The target is AMP nucleosidase from Devosia sp.

Target sequence: MAKTPKITLAIFASDKGPGDAERSSIMSQAGAYFAKRGAKLVCLAQKDTMPLPVITSARTAGGEVELIADQNYVLPPALKNIALQRIEGTKERLAKISAMVDCFVGLPGSLQSVTNLYFSVASVELNKPVVLLNHNNAFEIVRGFSVDVFAHTNPKAYKNIQFADNIEDLWNKISRQL

Starting minibinder sequence: SDSLEIFKLFFAAEIAKRAKGNVDLVDAAFDSFNVENYSEFLSEDEIEEIKEELPELKDWVKSFLKRR

Here is the predicted structure of the unmutated complex.
Amino acid sequence: MAKTPKITLAIFASDKGPGDAERSSIMSQAGAYFAKRGAKLVCLAQKDTMPLPVITSARTAGGEVELIADQNYVLPPALKNIALQRIEGTKERLAKISAMVDCFVGLPGSLQSVTNLYFSVASVELNKPVVLLNHNNAFEIVRGFSVDVFAHTNPKAYKNIQFADNIEDLWNKISRQL
Amino acid sequence: SDSLEIFKLFFAAEIAKRAKGNVDLVDAAFDSFNVENYSEFLSEDEIEEIKEELPELKDWVKSFLKRR
């Protein structure tokens, strides 16, 4: 019998630079959670915006993780056998990620991780769902803009950008759309 | 375009973060933000369109922060 298709998620987050003090713990919890639900994770392997706690926790839980990396990025030794594609150009890497996934996930991170999320989503013109973990109001301004503006001017954006209160809620919103 | 609309959402979020949710800091946060830094991702035309829309976006951010 053919196996049920696997949900593939792009995960954008970072534990580097200024940001929420709880984000590394949240990333570790999310990585393990998604892996236990059978999701494949696709992550950017780039300096300071690599969601390493997601990657390591997902692999420890037995999950499938694939990295999209710069040509010269040196991976931590623990990841030397991970599924990997090397692509020159930041815009091209983000477009590769968006082409590979069913859904985008934003966790609390950094300016650069959110920037990477937005440009990856833009490369598919918001034709795939986005779910943002709004822990400690990390995405509350985004939610406010969607309600105030997109609800009236861009129904596609309003529908496709969703917000979750916790990791269980996040998974429920991801899985129910797919 | 949908990609430009998404980037305007990004701008609003970043300005609010730089203002630390304080409406009195929004003007300084907008003055410190340089959309030219995103030329790897945005065309010159898209950058100019965002610059033209910044005043309205700033007003929205102030309004949002005041009603909270």

Every complex described here is a computer model, and every binding outcome is a prediction, not a measurement.

## Candidate 1: E14K

The predicted effect of E14K, in the binder's first helix, is neutral. Lysine keeps glutamate's contact with target L111 and adds a hydrogen bond to target T115, but binder E40 loses its hydrogen bond to target T90. Gains and losses may cancel, and the starting design remains the running best.

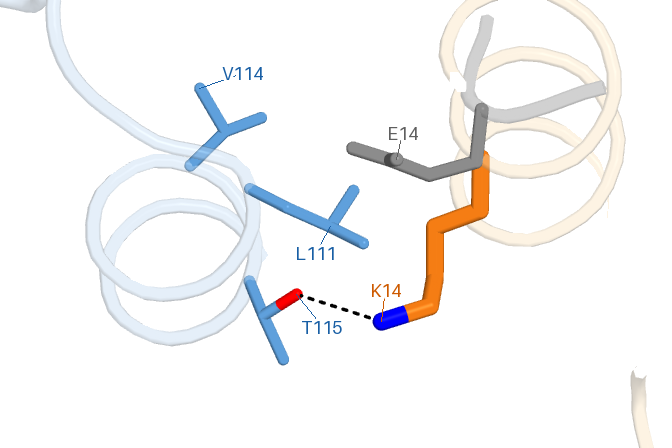
E14K beside target L111, V114 and T115, with the old side chain gray, the new one orange and target residues blue. Each close-up shows one of several predicted models, with close polar atoms joined by dashes; the text follows the consensus of the predictions, so the two can differ.

## Candidate 2: E5N

E5N, also in the first helix, is predicted to be tolerated, with no clear gain. The glutamate only grazes target F150 and N154, and the shorter, uncharged asparagine only grazes F150. Trading one loose polar contact for another seems to matter little, so the running best stands.

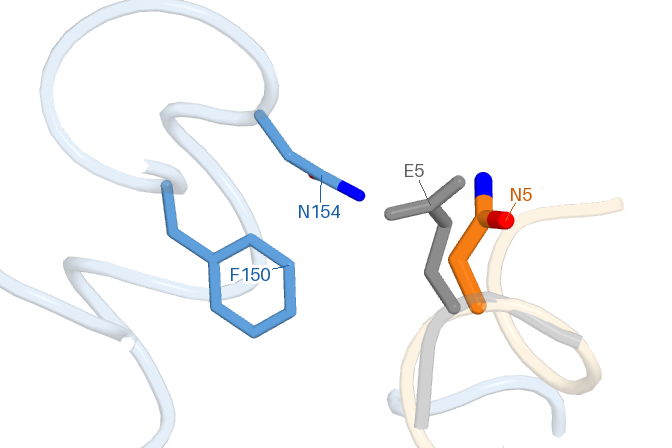
E5N with target F150 and N154.

## Candidate 3: E5L

With E5L, the design is expected to be a stronger binder. Leucine rests against target F150, which glutamate hardly reached, and the backbone of binder L4 gains a hydrogen bond to target Y118. Covering the aromatic ring with a nonpolar side chain plausibly helps. This becomes the running best.

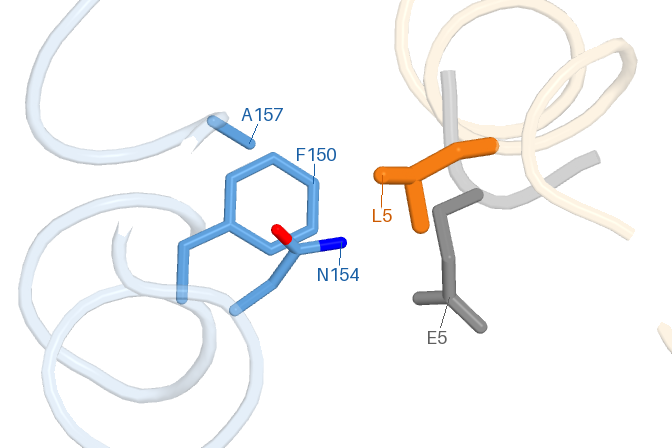
E5L with target F150, N154 and A157.

## Candidate 4: L42I

L42I, in a binder loop, is predicted to be very damaging. Leucine lies against target F119, whereas isoleucine scarcely reaches it. The binder also moves, losing the backbone hydrogen bonds from its S3 and L4 to target Y118. Branching closer to the backbone may fit poorly here, and L42 stays.

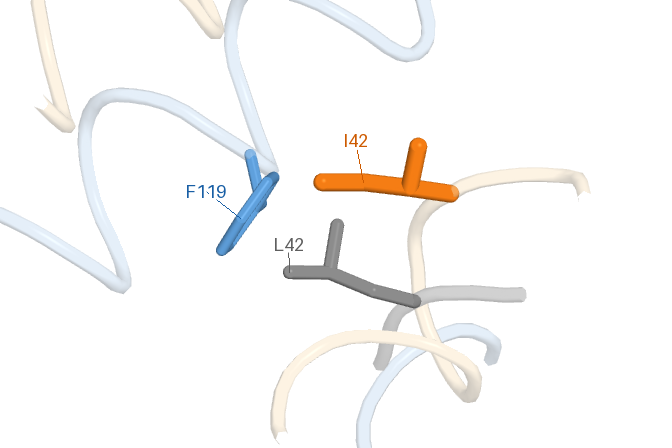
L42I with target F119.

## Candidate 5: L42Y

The L42Y candidate is far less likely to bind, by the model. Tyrosine still contacts target F119, but binder I6 parts from target I161 and binder F10 from target L132. Since isoleucine also fared badly, the site seems to need leucine's particular shape. The replacement is dropped.

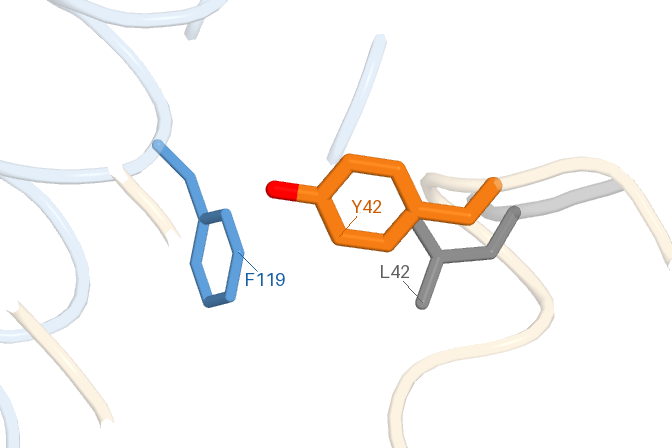
L42Y with target F119, the old binder laid onto the new pose.

## Candidate 6: F10L

F10L, in the first helix, is predicted to make the design bind more weakly. Phenylalanine reaches target V114, L132 and V142, while the smaller leucine meets T115 and Y118 instead. The binder repositions, and its I6 leaves target I161. In this setting, the new contacts apparently do not repay those lost. The running best is unchanged.

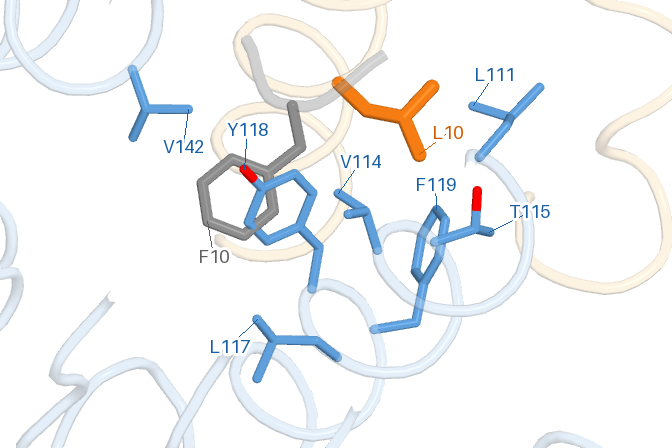
F10L among target L111, V114, T115, L117, Y118, F119 and V142.

## Candidate 7: I6L

The predicted effect of I6L is negative. Isoleucine, one helical turn from binder F10, sits against target Y118 and I161, but leucine only brushes these and nearby V121 and L126. The two side chains are equal in size, so shape probably loosens the fit in this background. The replacement is set aside.

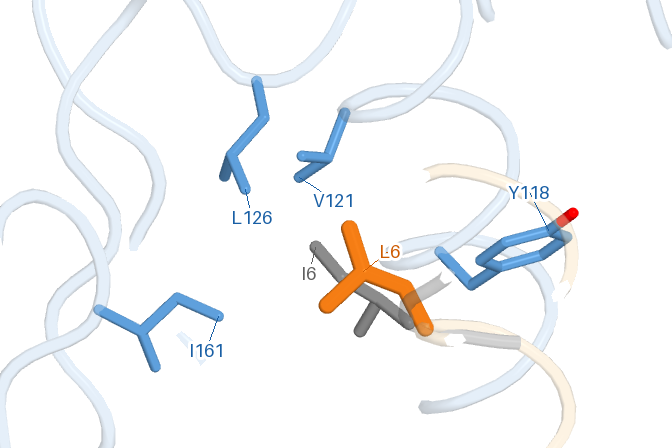
I6L with target Y118, V121, L126 and I161.

## Candidate 8: D2I + F10L

D2I + F10L is expected to give a weaker binder. Near the binder's N terminus, D2 has no lasting contact, whereas isoleucine meets target E125, L126 and N154. Binder L10 again trades the phenylalanine's partners for target T115 and Y118, now with F119, and the binder moves. The added contacts do not rescue F10L, and neither replacement is kept.

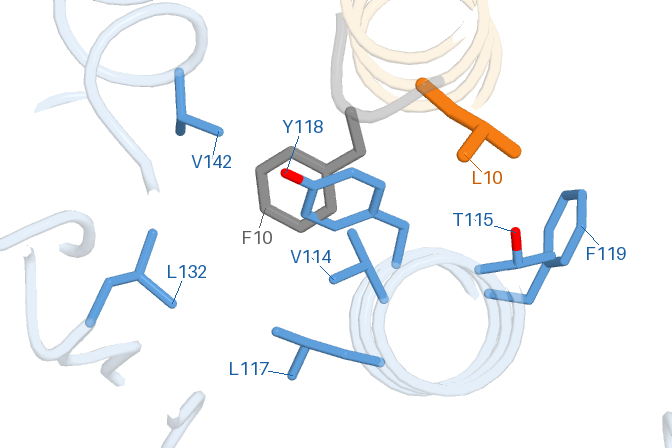
F10L among target V114, T115, L117, Y118, F119, L132 and V142.

## Candidate 9: L4V

L4V is predicted to be damaging. Binder L4 hydrogen-bonds to target Y118 through its backbone, while V4 makes no stable contact, and binder S3 and F7 also let go of Y118. Valine has the same backbone atoms, so the cause is probably indirect, perhaps its lower preference for helices. L4 stays.

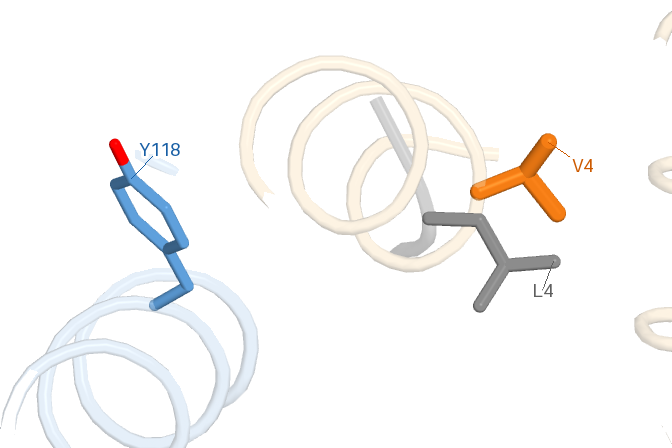
L4V with target Y118.

## Candidate 10: F7Y

With F7Y, the design is less likely to bind, by the model. Phenylalanine in the first helix contacts target Y118 and F119, while tyrosine contacts F119 and A122. The binder settles differently and loses its backbone hydrogen bonds to Y118. The extra hydroxyl may be hard to accommodate among these rings, so F7 is retained.

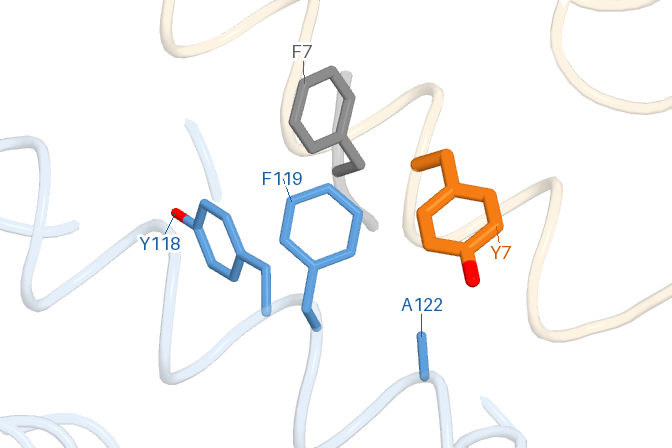
F7Y with target Y118, F119 and A122.

## Candidate 11: I6L + F10L

I6L + F10L is predicted to bind more tightly. Binder position 6 gives up target I161 and now nestles against Y118, V121 and A122. Binder position 10 exchanges target V114, L132 and V142 for L111, T115 and Y118.

Each replacement was unfavorable alone, so the benefit belongs to the pair. Sitting on the same helical face, the leucines plausibly allow a fit along the target helix that neither achieves alone. This is the new running best.

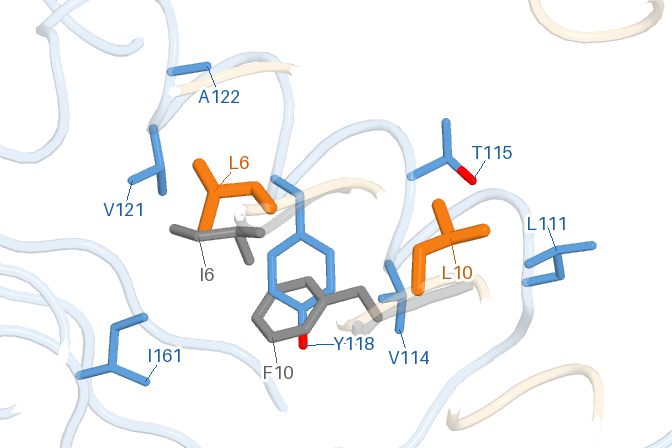
I6L + F10L with target L111, V114, T115, Y118, V121, A122 and I161.

## Candidate 12: L6N + L57E

The predicted effect of L6N + L57E is strongly negative. Binder N6 hydrogen-bonds to the backbone of target Y118 but loses leucine's nonpolar contacts. In the binder's fourth helix, E57 only skims target F145, which leucine covered. Both put polar groups against hydrophobic surface, though their shares of the harm cannot be separated. Both are discarded.

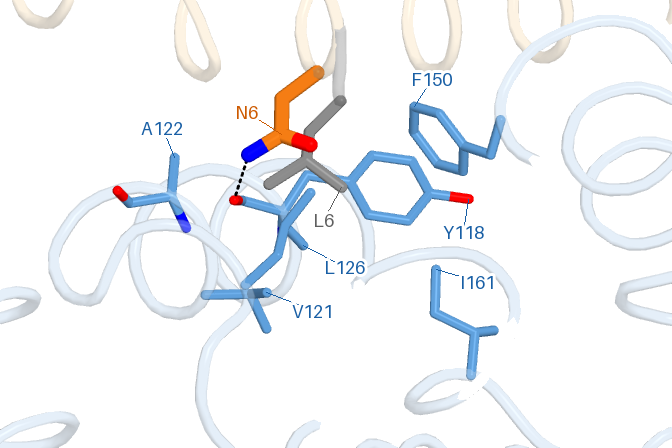
L6N among target Y118, V121, A122, L126, F150 and I161.

## Candidate 13: L6Q

L6Q is expected to make a much weaker binder. Leucine's close fit with target Y118, V121 and A122 gives way to glancing contact with Y118 and L126. This lone replacement supports the inference that binder position 6 needs a nonpolar side chain. The running best keeps L6.

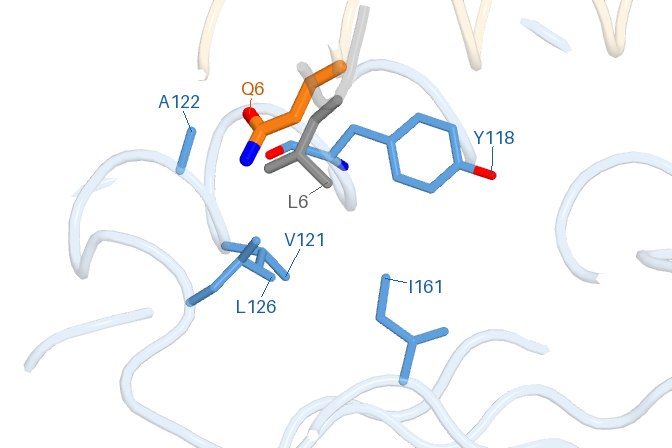
L6Q with target Y118, V121, A122, L126 and I161.

## Candidate 14: L5F

With L5F, the design is predicted to bind far more weakly. Leucine touches target F150 and N154, and phenylalanine keeps only F150. Binder F41 also loses target T115. These modest changes do not fully explain so large a drop, but the ring may be too bulky for a site that accepts smaller side chains. The replacement is rejected.

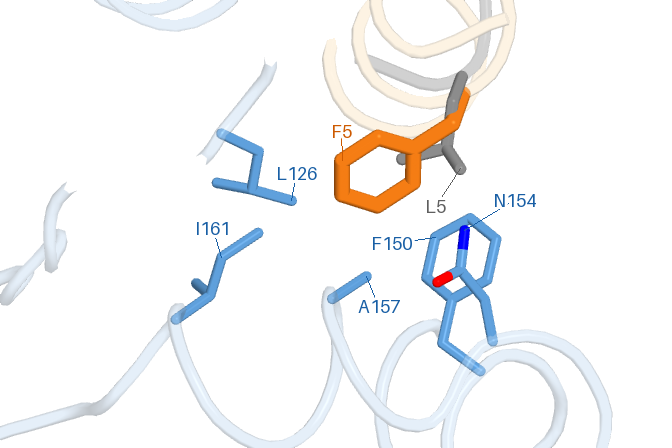
L5F among target L126, F150, N154, A157 and I161.

## Candidate 15: A13Q

A13Q is predicted to be advantageous. Alanine, in the first helix, hardly reaches target I141 and V142. Glutamine lies against both, and also contacts and hydrogen-bonds to target Y118. Its length probably fills spare room while its amide finds a polar partner. This candidate takes over as the running best.

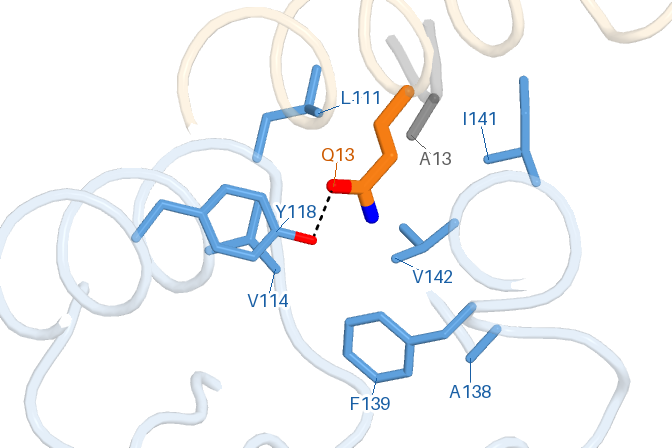
A13Q among target L111, V114, Y118, A138, F139, I141 and V142.

## Candidate 16: L5E + L25N

L5E + L25N is more likely to bind, by the model. The restored glutamate loses leucine's contact with target A157 but lies against F150, which it only grazed at the start, and hydrogen-bonds to N154. Binder D2 gains a salt bridge with target K156. Position 25, in the binder's second helix, has no persistent target contact before or after.

The intervening replacements may have positioned glutamate better, but neither change is tested alone here, so neither can take the credit. Both are carried forward.

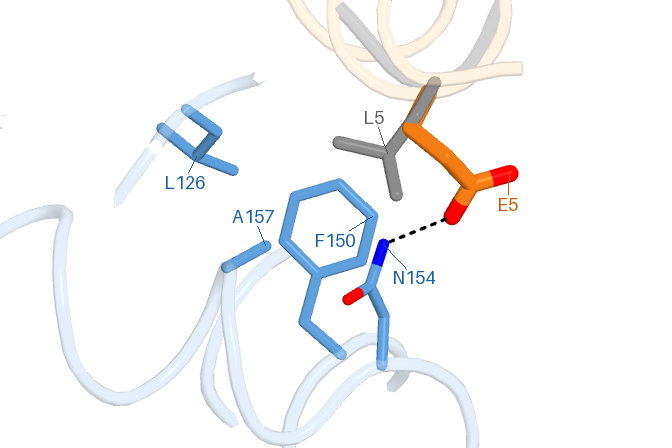
L5E with target L126, F150, N154 and A157.

## The resulting design

Candidate 16 is the best overall and is expected to be a much stronger binder than the starting design, with a confidently modeled interface. Its net replacements are I6L + F10L + A13Q + L25N.

Final sequence: SDSLELFKLLFAQEIAKRAKGNVDNVDAAFDSFNVENYSEFLSEDEIEEIKEELPELKDWVKSFLKRR

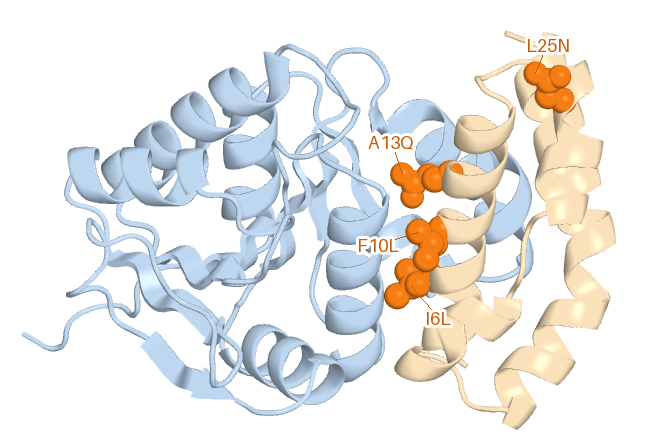
The final complex, with the target pale blue, the binder pale orange and side chains that differ from the start as orange spheres.

## What this target wants

The predictions favor a largely nonpolar first helix laid against the target surface around Y118. Binder L6 and L10 work as a pair, L9 spans target Y118, V142, F145 and F150, and Q13 adds reach and a hydrogen bond to Y118. Binder position 5 suits a medium-sized side chain against target F150, with leucine or glutamate favored depending on the surrounding sequence.

On one flank, binder F41 and L42 cover target F119. On the other, binder L57, W60 and F64 cover the target helix bearing I141, G144 and F145. Polar links complete the modeled interface: binder D2 to target K156, binder E40 to target T90, and binder W60 and R67 to target D148. Most of these flanking and polar contacts are not tested individually.

In the binder, the predictions argue against polar side chains at position 6, phenylalanine at 5, valine at 4, tyrosine at 7, and isoleucine or tyrosine at 42. They favor close matching of shape over added bulk, with positions 6 and 10 changed together.